Designing a minibinder against a putative DNA-binding protein from Erwinia amylovora

A tryptophan on one of the target's β-strands is the landmark of this site. The target is a putative DNA-binding protein from Erwinia amylovora, and the binder has 66 residues.

Target sequence: MLNRLCHLYGFTLSRLLSEVEQDGIQLLRTDSQSLWYDAQSGYRRRSVSPPAQAFQAELVEARLDVGARIDYDLPPLAGLEQHIWMLGGVLEFTLDNRHWRLEQGDCLRFHLSGRSSFHAPEATGAHYALVVARP

Starting binder: RIFYAEKNGKRAKAFREGDKLVIIVEEDGEEETKTFDFDEDDEEEFLEAMKKYLNLLMGVDYYFLQ

A model of the two together, with the target as the first chain:
């Protein structure tokens, strides 16, 4: 039934089932957001608003297990803009030998210029939002 | 090293076994095991390959940097 009506106006069934609006507006429901977990490093990420061609920023919900540490020897992309917004726990962040202890509600913004480290204390873990914007 | 992914009720577990990348995908109570040849010894190449194949099987069409 529905397929016959779609063909009258050049529609396909897939276009009628699409959740992406024609003007690029998209509602990203929680269960459609991809979760990724690296069990060895203790890093969990939810792609709340993933990278897309028409958008410069990505929004990530991140969690570090207690005691987790992630080291990045080089920035993955030169000039990568980042904003860390602490939602819970504690994050000890290092960039080019400078250190910050971020607590709930804190925001640190920077350009990823060199070596960095994300560390969650054993007592707390870390829970934060991460905005990643391409230059 | 073990990775997990989840999207739209579909879940996956991914790890290396010998010269294979093993990805076990679970959806609607059913499991499938996918295996890919991978004989590199470099941990960073392993991580990138794992992200690539895991994203492919989970229907993720973007590359994330962090």
């Amino acid at each position: 039934m529905l397929n016959r009506l779609c063909h009258l106006y050049g529609f396909t069934l897939s276009r009628l089932l699409s959740e992406v609006e024609q003007d690029g507006i998209q509602l990203l429901r929680t269960d459609s957001q991809s979760l990724w977990y690296d069990a060895q490093s203790g890093y969990r990420r939810r792609s709340v608003s993933p990278p897309a061609q028409a958008f410069q920023a990505e929004l990530v919900e991140a969690r570090l297990d207690v005691g987790a540490r992630i080291d990045y020897d080089l920035p993955p992309l030169a000039g990568l803009e980042q904003h860390i917004w602490m939602l819970g726990g504690v994050l000890e962040f290092t960039l080019d030998n400078r250190h910050w202890r971020l607590e709930q509600g804190d925001c640190l913004r920077f350009h990823l210029s060199g070596r960095s480290s994300f560390h969650a204390p054993e007592a707390t873990g870390a829970h934060y939002a991460l905005v990643v914007a391409r230059p | 090293r073990i990775f997990y992914a989840e999207k739209n009720g579909k879940r996956a577990k991914a790890f290396r076994e010998g010269d294979k990348l093993v990805i076990i995908v679970e959806e609607d109570g059913e499991e499938e095991t996918k295996t890919f040849d991978f004989d590199e010894d470099d941990e960073e190449e392993f991580l990138e390959a794992m992200k690539k194949y895991l994203n492919l099987l989970m229907g993720v069409d973007y590359y994330f940097l962090q």

All structures and effects here come from computational prediction, and none has been confirmed by experiment. Each trial mutates the best design so far, the parent, and is compared with it. Mutations always refer to the binder.

Trial 1. In p.Val60Ile/p.Phe64Pro, the old valine grazes the target's Ser34 and the phenylalanine rests on its Trp36 and Arg45. With these applied, predicted binding is essentially maintained. Ile60 packs against Ser34, while Pro64 keeps only the Arg45 contact, so small gains and losses may cancel. The parent stays.

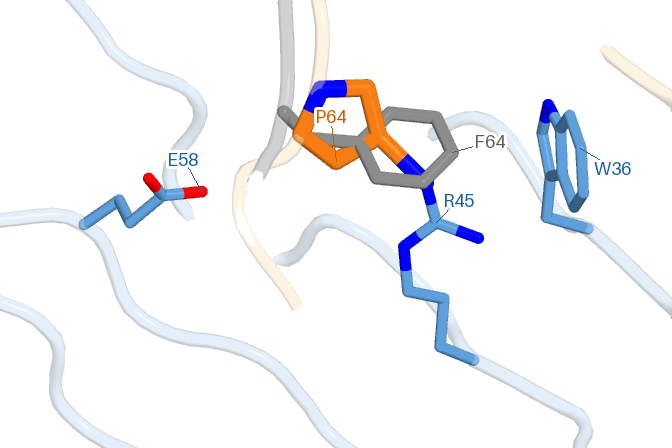
p.Phe64Pro beside target Trp36, Arg45 and Glu58, with the old side chain gray, the new one orange and target residues blue. Here and below, any dashes link polar atoms that lie close in one sampled model; a bond that most other predictions lack is treated as absent in the text.

Trial 2. For p.Ile2Thr/p.Val60Ile/p.Tyr63Leu, Ile2 starts with a backbone hydrogen bond to target Ala39, Val60 brushes Ser34, and Tyr63 barely reaches Pro51 and Arg134. Provided all three are present, the binder's hold is expected to tighten, and this becomes the parent. The pose shifts: Thr2 adds a backbone hydrogen bond to target Gln40, Ile60 packs on Ser34, and Leu63 settles against Pro51, Glu58, Val132 and Arg134. Binder Phe64 now reaches target Tyr72 and Gln82. Leucine may let the tail seat better, though no mutation is isolated.

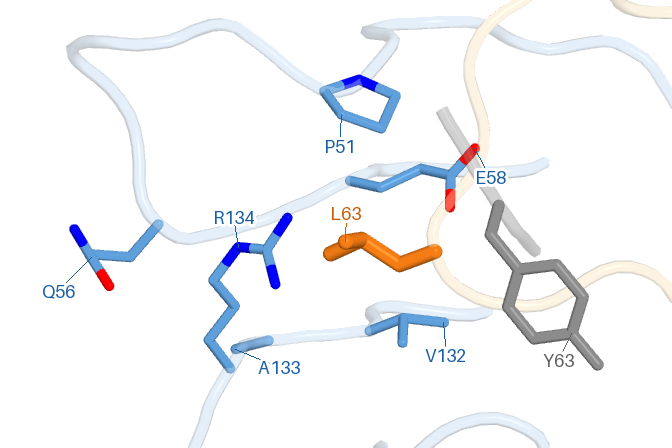
p.Tyr63Leu among target Pro51, Gln56, Glu58, Val132, Ala133 and Arg134, with the old binder overlaid on the new pose.

Trial 3. Next is p.Tyr4Phe/p.Gln66Glu. Tyr4, in the first strand, pairs with target Tyr37, while the terminal Gln66 hydrogen-bonds to target Tyr43 and Tyr128 and packs on Tyr72 and Phe118. If we introduce both, the model shows looser binding. Phe4 keeps the old contacts, but Glu66 only skims Arg45 and Tyr72. That aromatic pocket probably suits a neutral amide better than a charge.

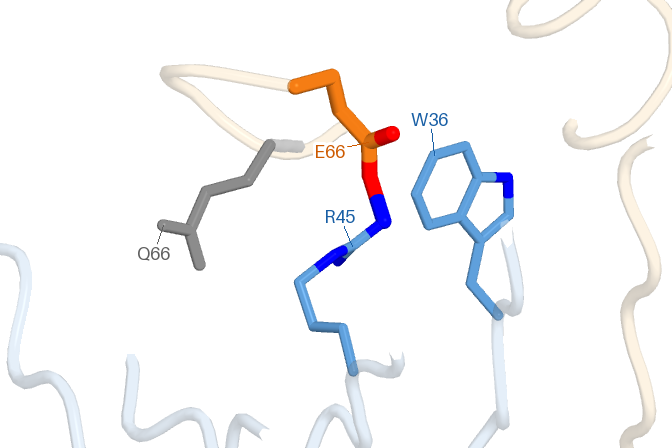
p.Gln66Glu with target Trp36 and Arg45, the old binder overlaid on the new pose.

Trial 4. In p.Glu6Arg/p.Phe64Met, Glu6 pairs with target Leu35, and Phe64 lies among target Tyr72, Pro76, Gln82, Leu112 and Val132. Once this variant is adopted, the binder is predicted to bind more loosely. Arg6 preserves the pairing, whereas Met64 packs only on Leu80 and Leu112. A flexible chain may fill this pocket less well than a ring, although the charge reversal could also contribute.

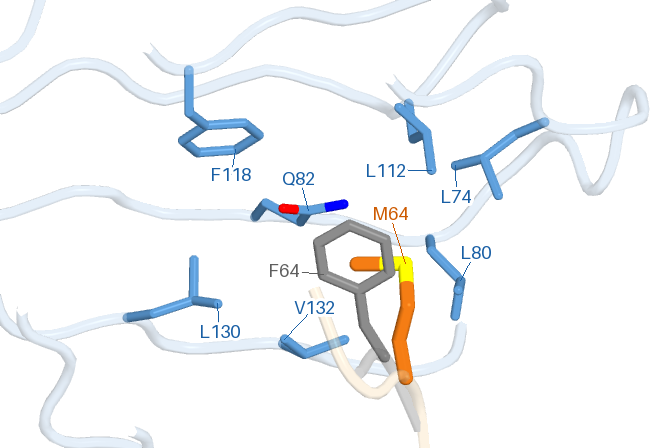
p.Phe64Met among target Leu74, Leu80, Gln82, Leu112, Phe118, Leu130 and Val132.

Trial 5. With p.Leu65Met/p.Gln66Arg, we replace a leucine lying on target Trp36 and Arg45 and the glutamine bonded to Tyr43 and Tyr128. Assuming the binder acquires both, the modelled complex is less stable. Met65 keeps the leucine's partners, but Arg66 retains only Tyr72. The lost hydrogen bonds are the likelier cause.

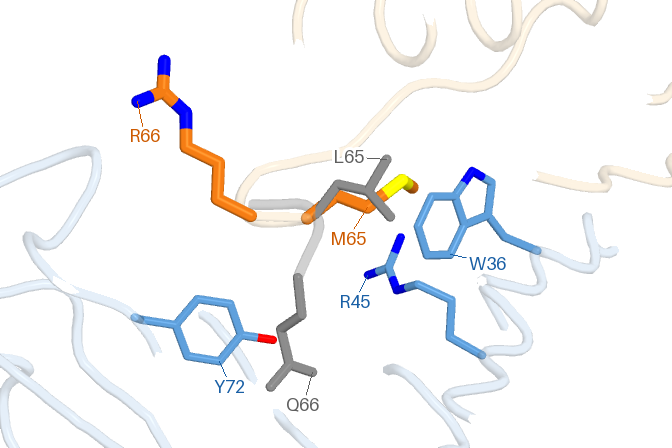
p.Gln66Arg and p.Leu65Met near target Trp36, Arg45 and Tyr72, with the old binder overlaid on the new pose.

Trial 6. In p.Tyr4Phe/p.Phe64Tyr/p.Leu65Tyr, the old residues touch target Tyr37, the pocket around Leu112, and Trp36 with Arg45, respectively. With these applied, computed binding is reduced. Phe4 again keeps its contacts, but Tyr64 holds only Pro76 and Tyr65 finds no stable partner. The added bulk and hydroxyl groups may keep the tail from seating.

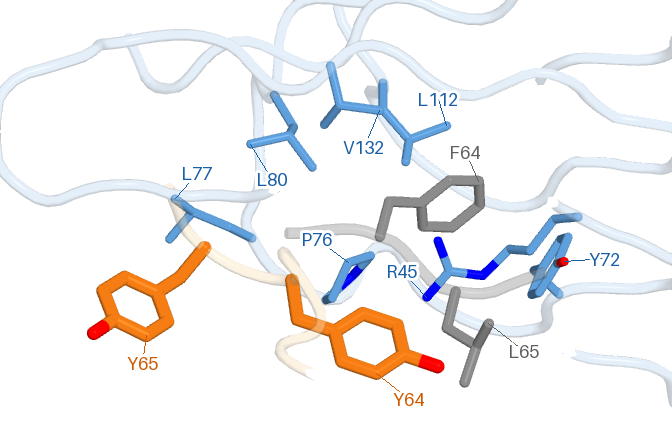
p.Phe64Tyr and p.Leu65Tyr with target Arg45, Tyr72, Pro76, Leu77, Leu80, Leu112 and Val132.

Trial 7. For p.Lys7Arg/p.Asp61Asn, the lysine starts against target Ser34 and the aspartate against Pro51. Provided both are present, the predicted hold loosens. Each replacement keeps its partner, yet binder Phe64 loses target Tyr72 and binder Gln66 rearranges. The local contacts do not explain why.

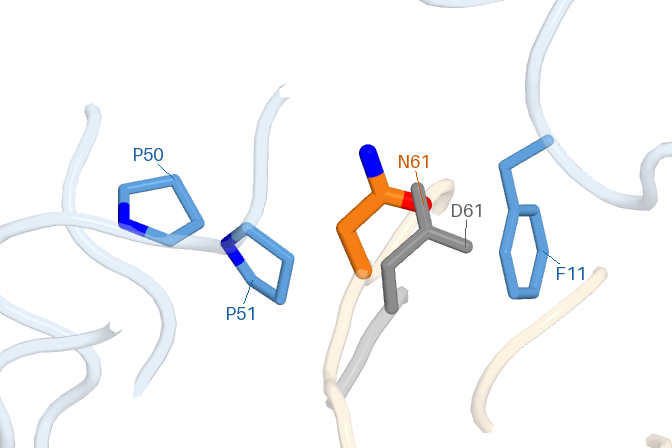
p.Asp61Asn beside target Phe11, Pro50 and Pro51.

Trial 8. In p.Val25Ile/p.Gly59Asp/p.Asp61Glu, only Asp61 has a steady target partner, Pro51. If we introduce all three, we see roughly steady binding in the prediction. Ile25 and Asp59 make no lasting contact, and Glu61 skims target Pro50, Pro51 and Glu58. These positions seem to tolerate the changes, and the parent stays.

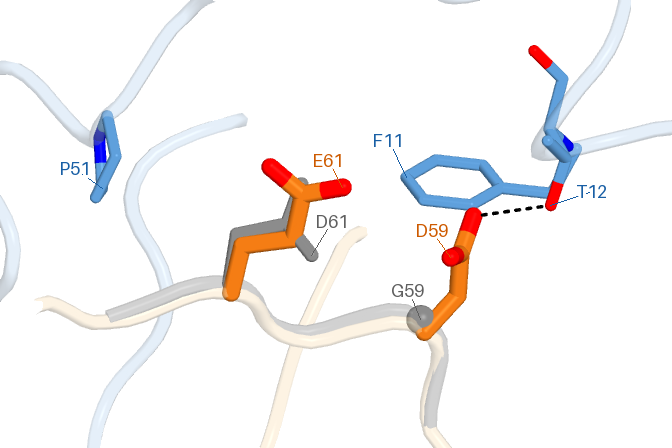
p.Asp61Glu and p.Gly59Asp near target Phe11, Thr12 and Pro51.

Trial 9. Next is p.Lys51Asn/p.Tyr62Phe/p.Gln66Asn. The helix residue Lys51 lies on target Trp36, Tyr62 grazes Arg45, Pro51 and Glu58, and Gln66 occupies its aromatic pocket. Once this variant is adopted, the binder is expected to bind far more loosely. The pose moves, Phe62 meets Trp36, and Asn51 loses it, as do binder Leu54 and Asn55. Asn66 bonds only through its backbone. Both asparagines may be too short for their jobs.

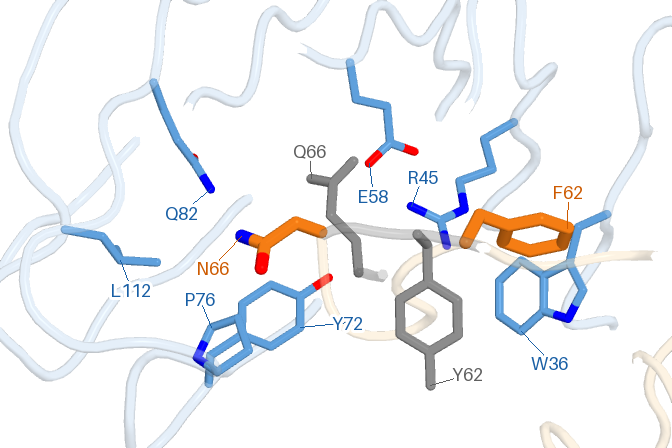
p.Gln66Asn and p.Tyr62Phe with target Trp36, Arg45, Glu58, Tyr72, Pro76, Gln82 and Leu112.

Trial 10. In p.Thr2Ala/p.Ala5Pro/p.Glu6Met, Thr2 and Glu6 make backbone hydrogen bonds to target Ala39 and Leu35, and Ala5 brushes Leu35 and Trp36. Assuming the binder acquires these, the complex is predicted to be much less stable. No reliable pose emerges, so contacts cannot be read. Proline is a plausible culprit, since it lacks a backbone NH and distorts strands.

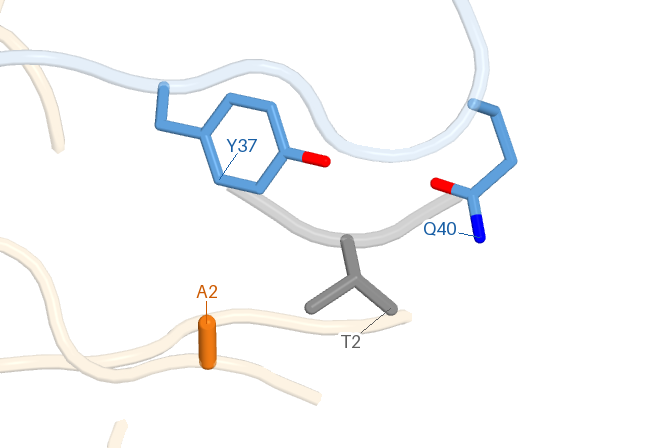
p.Thr2Ala near target Tyr37 and Gln40, with the variant overlaid on the parent's pose.

Trial 11. Both parts of p.Glu44Gln/p.Leu54Ala lie in the helix, where Glu44 sits near the like charge of target Asp73 and Leu54 packs on Trp36. With these applied, predicted binding is sharply reduced. Gln44 makes no stable contact, Ala54 hardly reaches Trp36, and binder Asn55 loses it too. Uncovering the tryptophan probably outweighs any relief of repulsion.

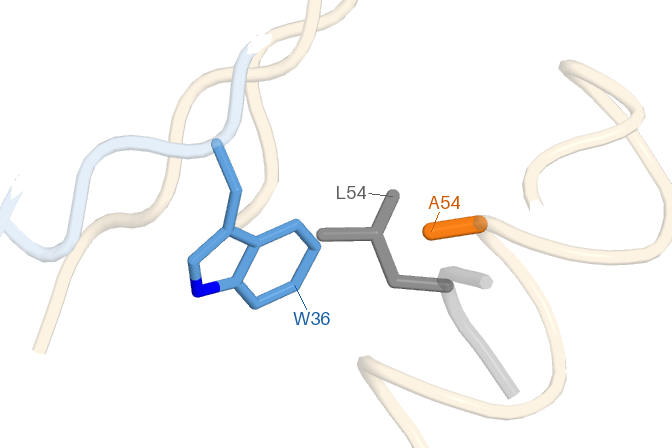
p.Leu54Ala beside target Trp36.

Trial 12. In p.Phe3Val/p.Ala5Leu/p.Phe64Met, Phe3 rests on target Trp36 and Asp38, Ala5 grazes Trp36, and Phe64 fills its pocket. Provided all three are present, the computed grip holds about level, and the parent stays. In a shifted pose, Val3, Leu5 and Met64 all touch Trp36, and binder Tyr62 hydrogen-bonds to target Ser34 and Ser47. These contacts may compensate for Met64 leaving the pocket.

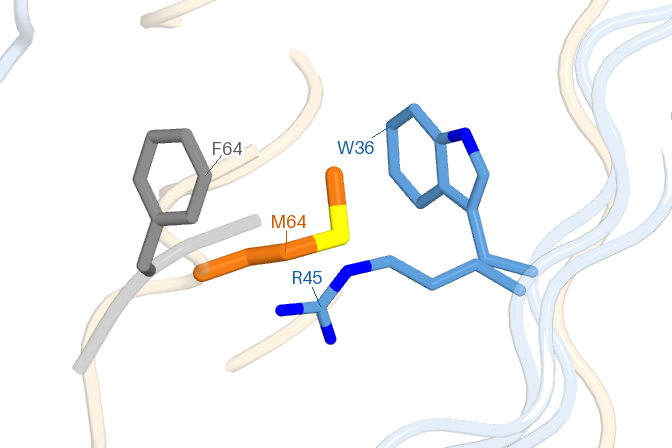
p.Phe64Met with target Trp36 and Arg45, the old binder overlaid on the new pose.

Trial 13. For p.Asn55Ala/p.Asp61Glu, the helix asparagine starts on target Trp36 and the aspartate on Pro51. If we introduce both, the model shows tighter binding, making this the parent. Ala55 barely meets Trp36 and Glu61 stays on Pro51. Binder Ala5 now packs on Trp36, and the Phe64 backbone bonds to target Glu58. Glu61 brings no gain in trial 8, which hints that the smaller, helix-friendly alanine helps, but neither mutation is tested alone.

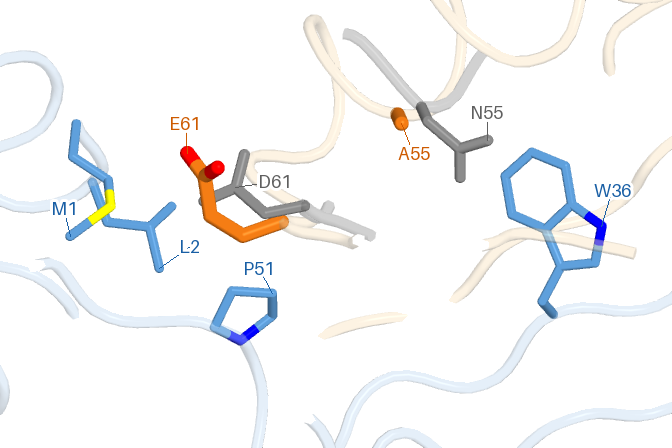
p.Asp61Glu and p.Asn55Ala with target Met1, Leu2, Trp36 and Pro51.

Trial 14. In p.Tyr4His/p.Glu6Arg/p.Glu61Ala, the old residues pack on target Tyr37 and Ala39, on Leu35, and on Pro51, respectively. Once this variant is adopted, the modelled binder binds far more loosely. The pose shifts, His4 loses Ala39, Arg6 comes close to target Arg46, and Ala61 only skims Pro51. Charge repulsion and thinner packing may both contribute.

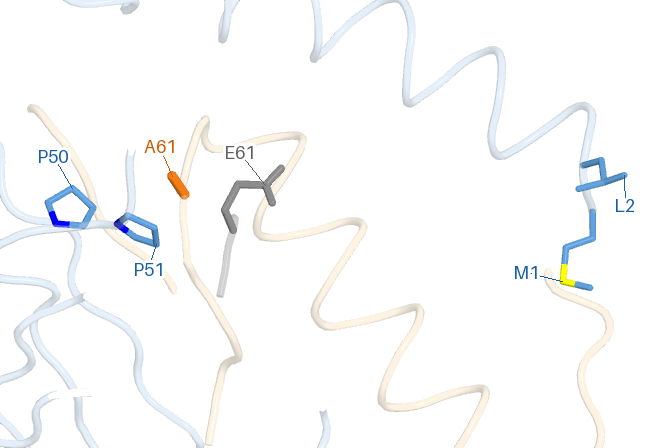
p.Glu61Ala near target Met1, Leu2, Pro50 and Pro51.

Trial 15. Next is p.Asn8Asp/p.Glu61Ile, where Asn8 lightly touches target Ser14 and Ser32 and Glu61 rests on Pro51. Assuming the binder acquires both, the predicted complex is far less stable. Asp8 still brushes Ser32 and Ile61 keeps Pro51, but the binder moves, and its Ala5 loses target Trp36. Position 61 may prefer an acid, though the contacts do not show why.

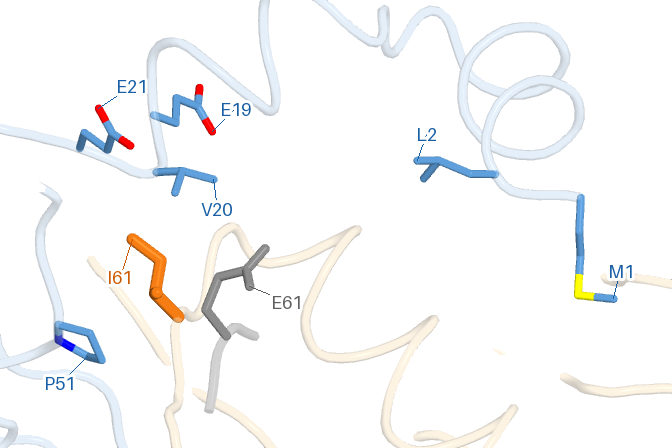
p.Glu61Ile with target Met1, Leu2, Glu19, Val20, Glu21 and Pro51.

Trial 16. In p.Thr2Phe/p.Ala5Gln/p.Glu44Phe, Thr2 bonds to target Ala39 and Gln40, Ala5 packs on Trp36, and Glu44 has no steady partner. With these applied, expected binding is greatly reduced. Gln5 keeps Trp36 and Phe44 finds nothing, while Phe2 packs on Ala39 without either hydrogen bond. The pose shifts, perhaps because the ring unseats this end of the strand.

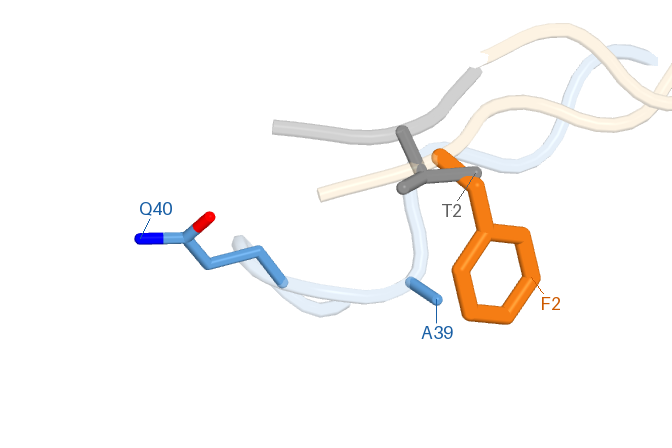
p.Thr2Phe beside target Ala39 and Gln40.

Trial 17. For p.Phe3Ser/p.Tyr62Lys/p.Phe64Leu, Phe3 starts on target Trp36 and Asp38, Tyr62 grazes Arg45, Pro51 and Glu58, and Phe64 sits in its pocket. Provided all three are present, the predicted hold loosens drastically. In the altered pose, Ser3 bonds to the target's Ala39 backbone, Lys62 has no lasting contact, and Leu64 moves out to Pro51. Binder Arg1 loses its salt bridge with target Asp38. Both ends of the interface probably suffer together.

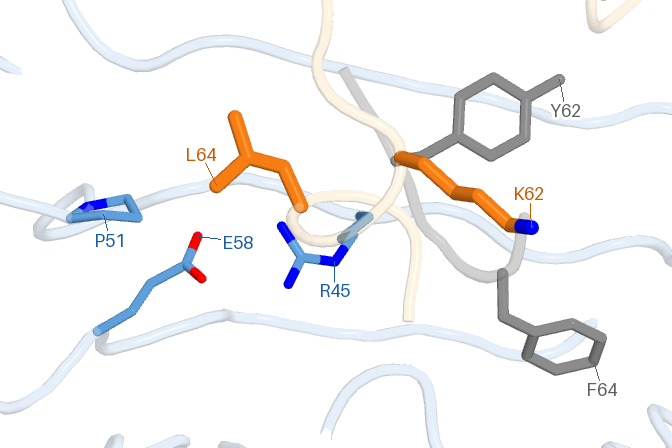
p.Phe64Leu and p.Tyr62Lys near target Arg45, Pro51 and Glu58, with the old binder overlaid on the new pose.

Trial 18. In p.Glu6Asn/p.Phe64Gln, Glu6 pairs with and packs on target Leu35, while Phe64 contacts Tyr72, Gln82, Leu112, Leu130 and Val132. If we introduce both, the model shows much looser binding. The pose shifts, and Asn6 keeps only its backbone bond. Gln64 leaves the pocket for target Ser47 and Pro51, plausibly because a polar amide is a poor match for that largely hydrophobic space.

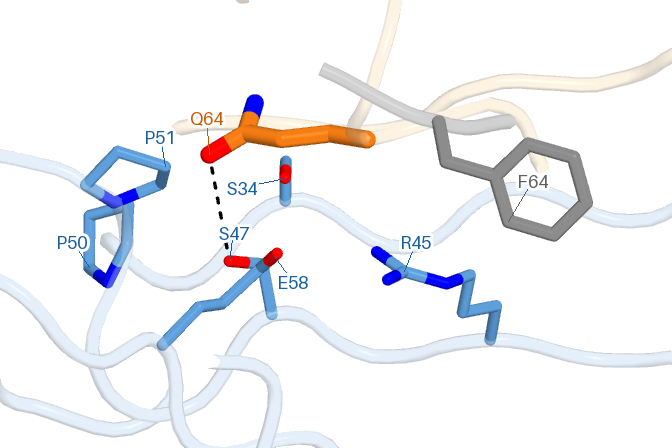
p.Phe64Gln with target Ser34, Arg45, Ser47, Pro50, Pro51 and Glu58, the old binder overlaid on the new pose.

The best design comes from trial 13 and carries p.Ile2Thr/p.Asn55Ala/p.Val60Ile/p.Asp61Glu/p.Tyr63Leu. Its interface is confidently modelled, and it is predicted to bind far better than the start.

Final binder: RTFYAEKNGKRAKAFREGDKLVIIVEEDGEEETKTFDFDEDDEEEFLEAMKKYLALLMGIEYLFLQ

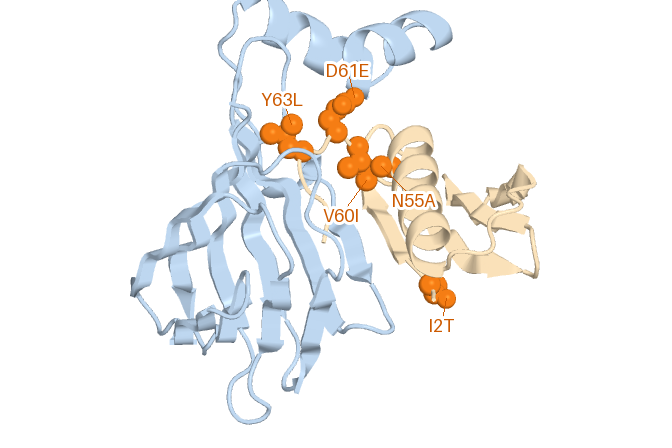
The final complex, with the target pale blue, the binder pale orange and side chains that differ from the start as orange spheres.

The predictions favor a first strand whose backbone at positions 2, 4 and 6 pairs with target Ala39, Tyr37 and Leu35, with Arg1 bridging to Asp38. They also favor covering target Trp36 with nonpolar surface from binder Phe3, Ala5, Leu54, Leu65 and the long chain of Lys51, with a small residue at 55.

In the tail, they favor an acid at 61, leucine at 63 against target Pro51 and Val132, phenylalanine at 64 in the pocket formed by target Tyr72, Leu112 and Leu130, and glutamine at 66 to hydrogen-bond with target Tyr43 and Tyr128.

Since mutations always come in groups, the warnings are inferences. The predicted losses argue against proline in the strand, a bulky ring at 2, arginine at 6, trimming Leu54, polar groups at 64, and a charged or shorter side chain at 66.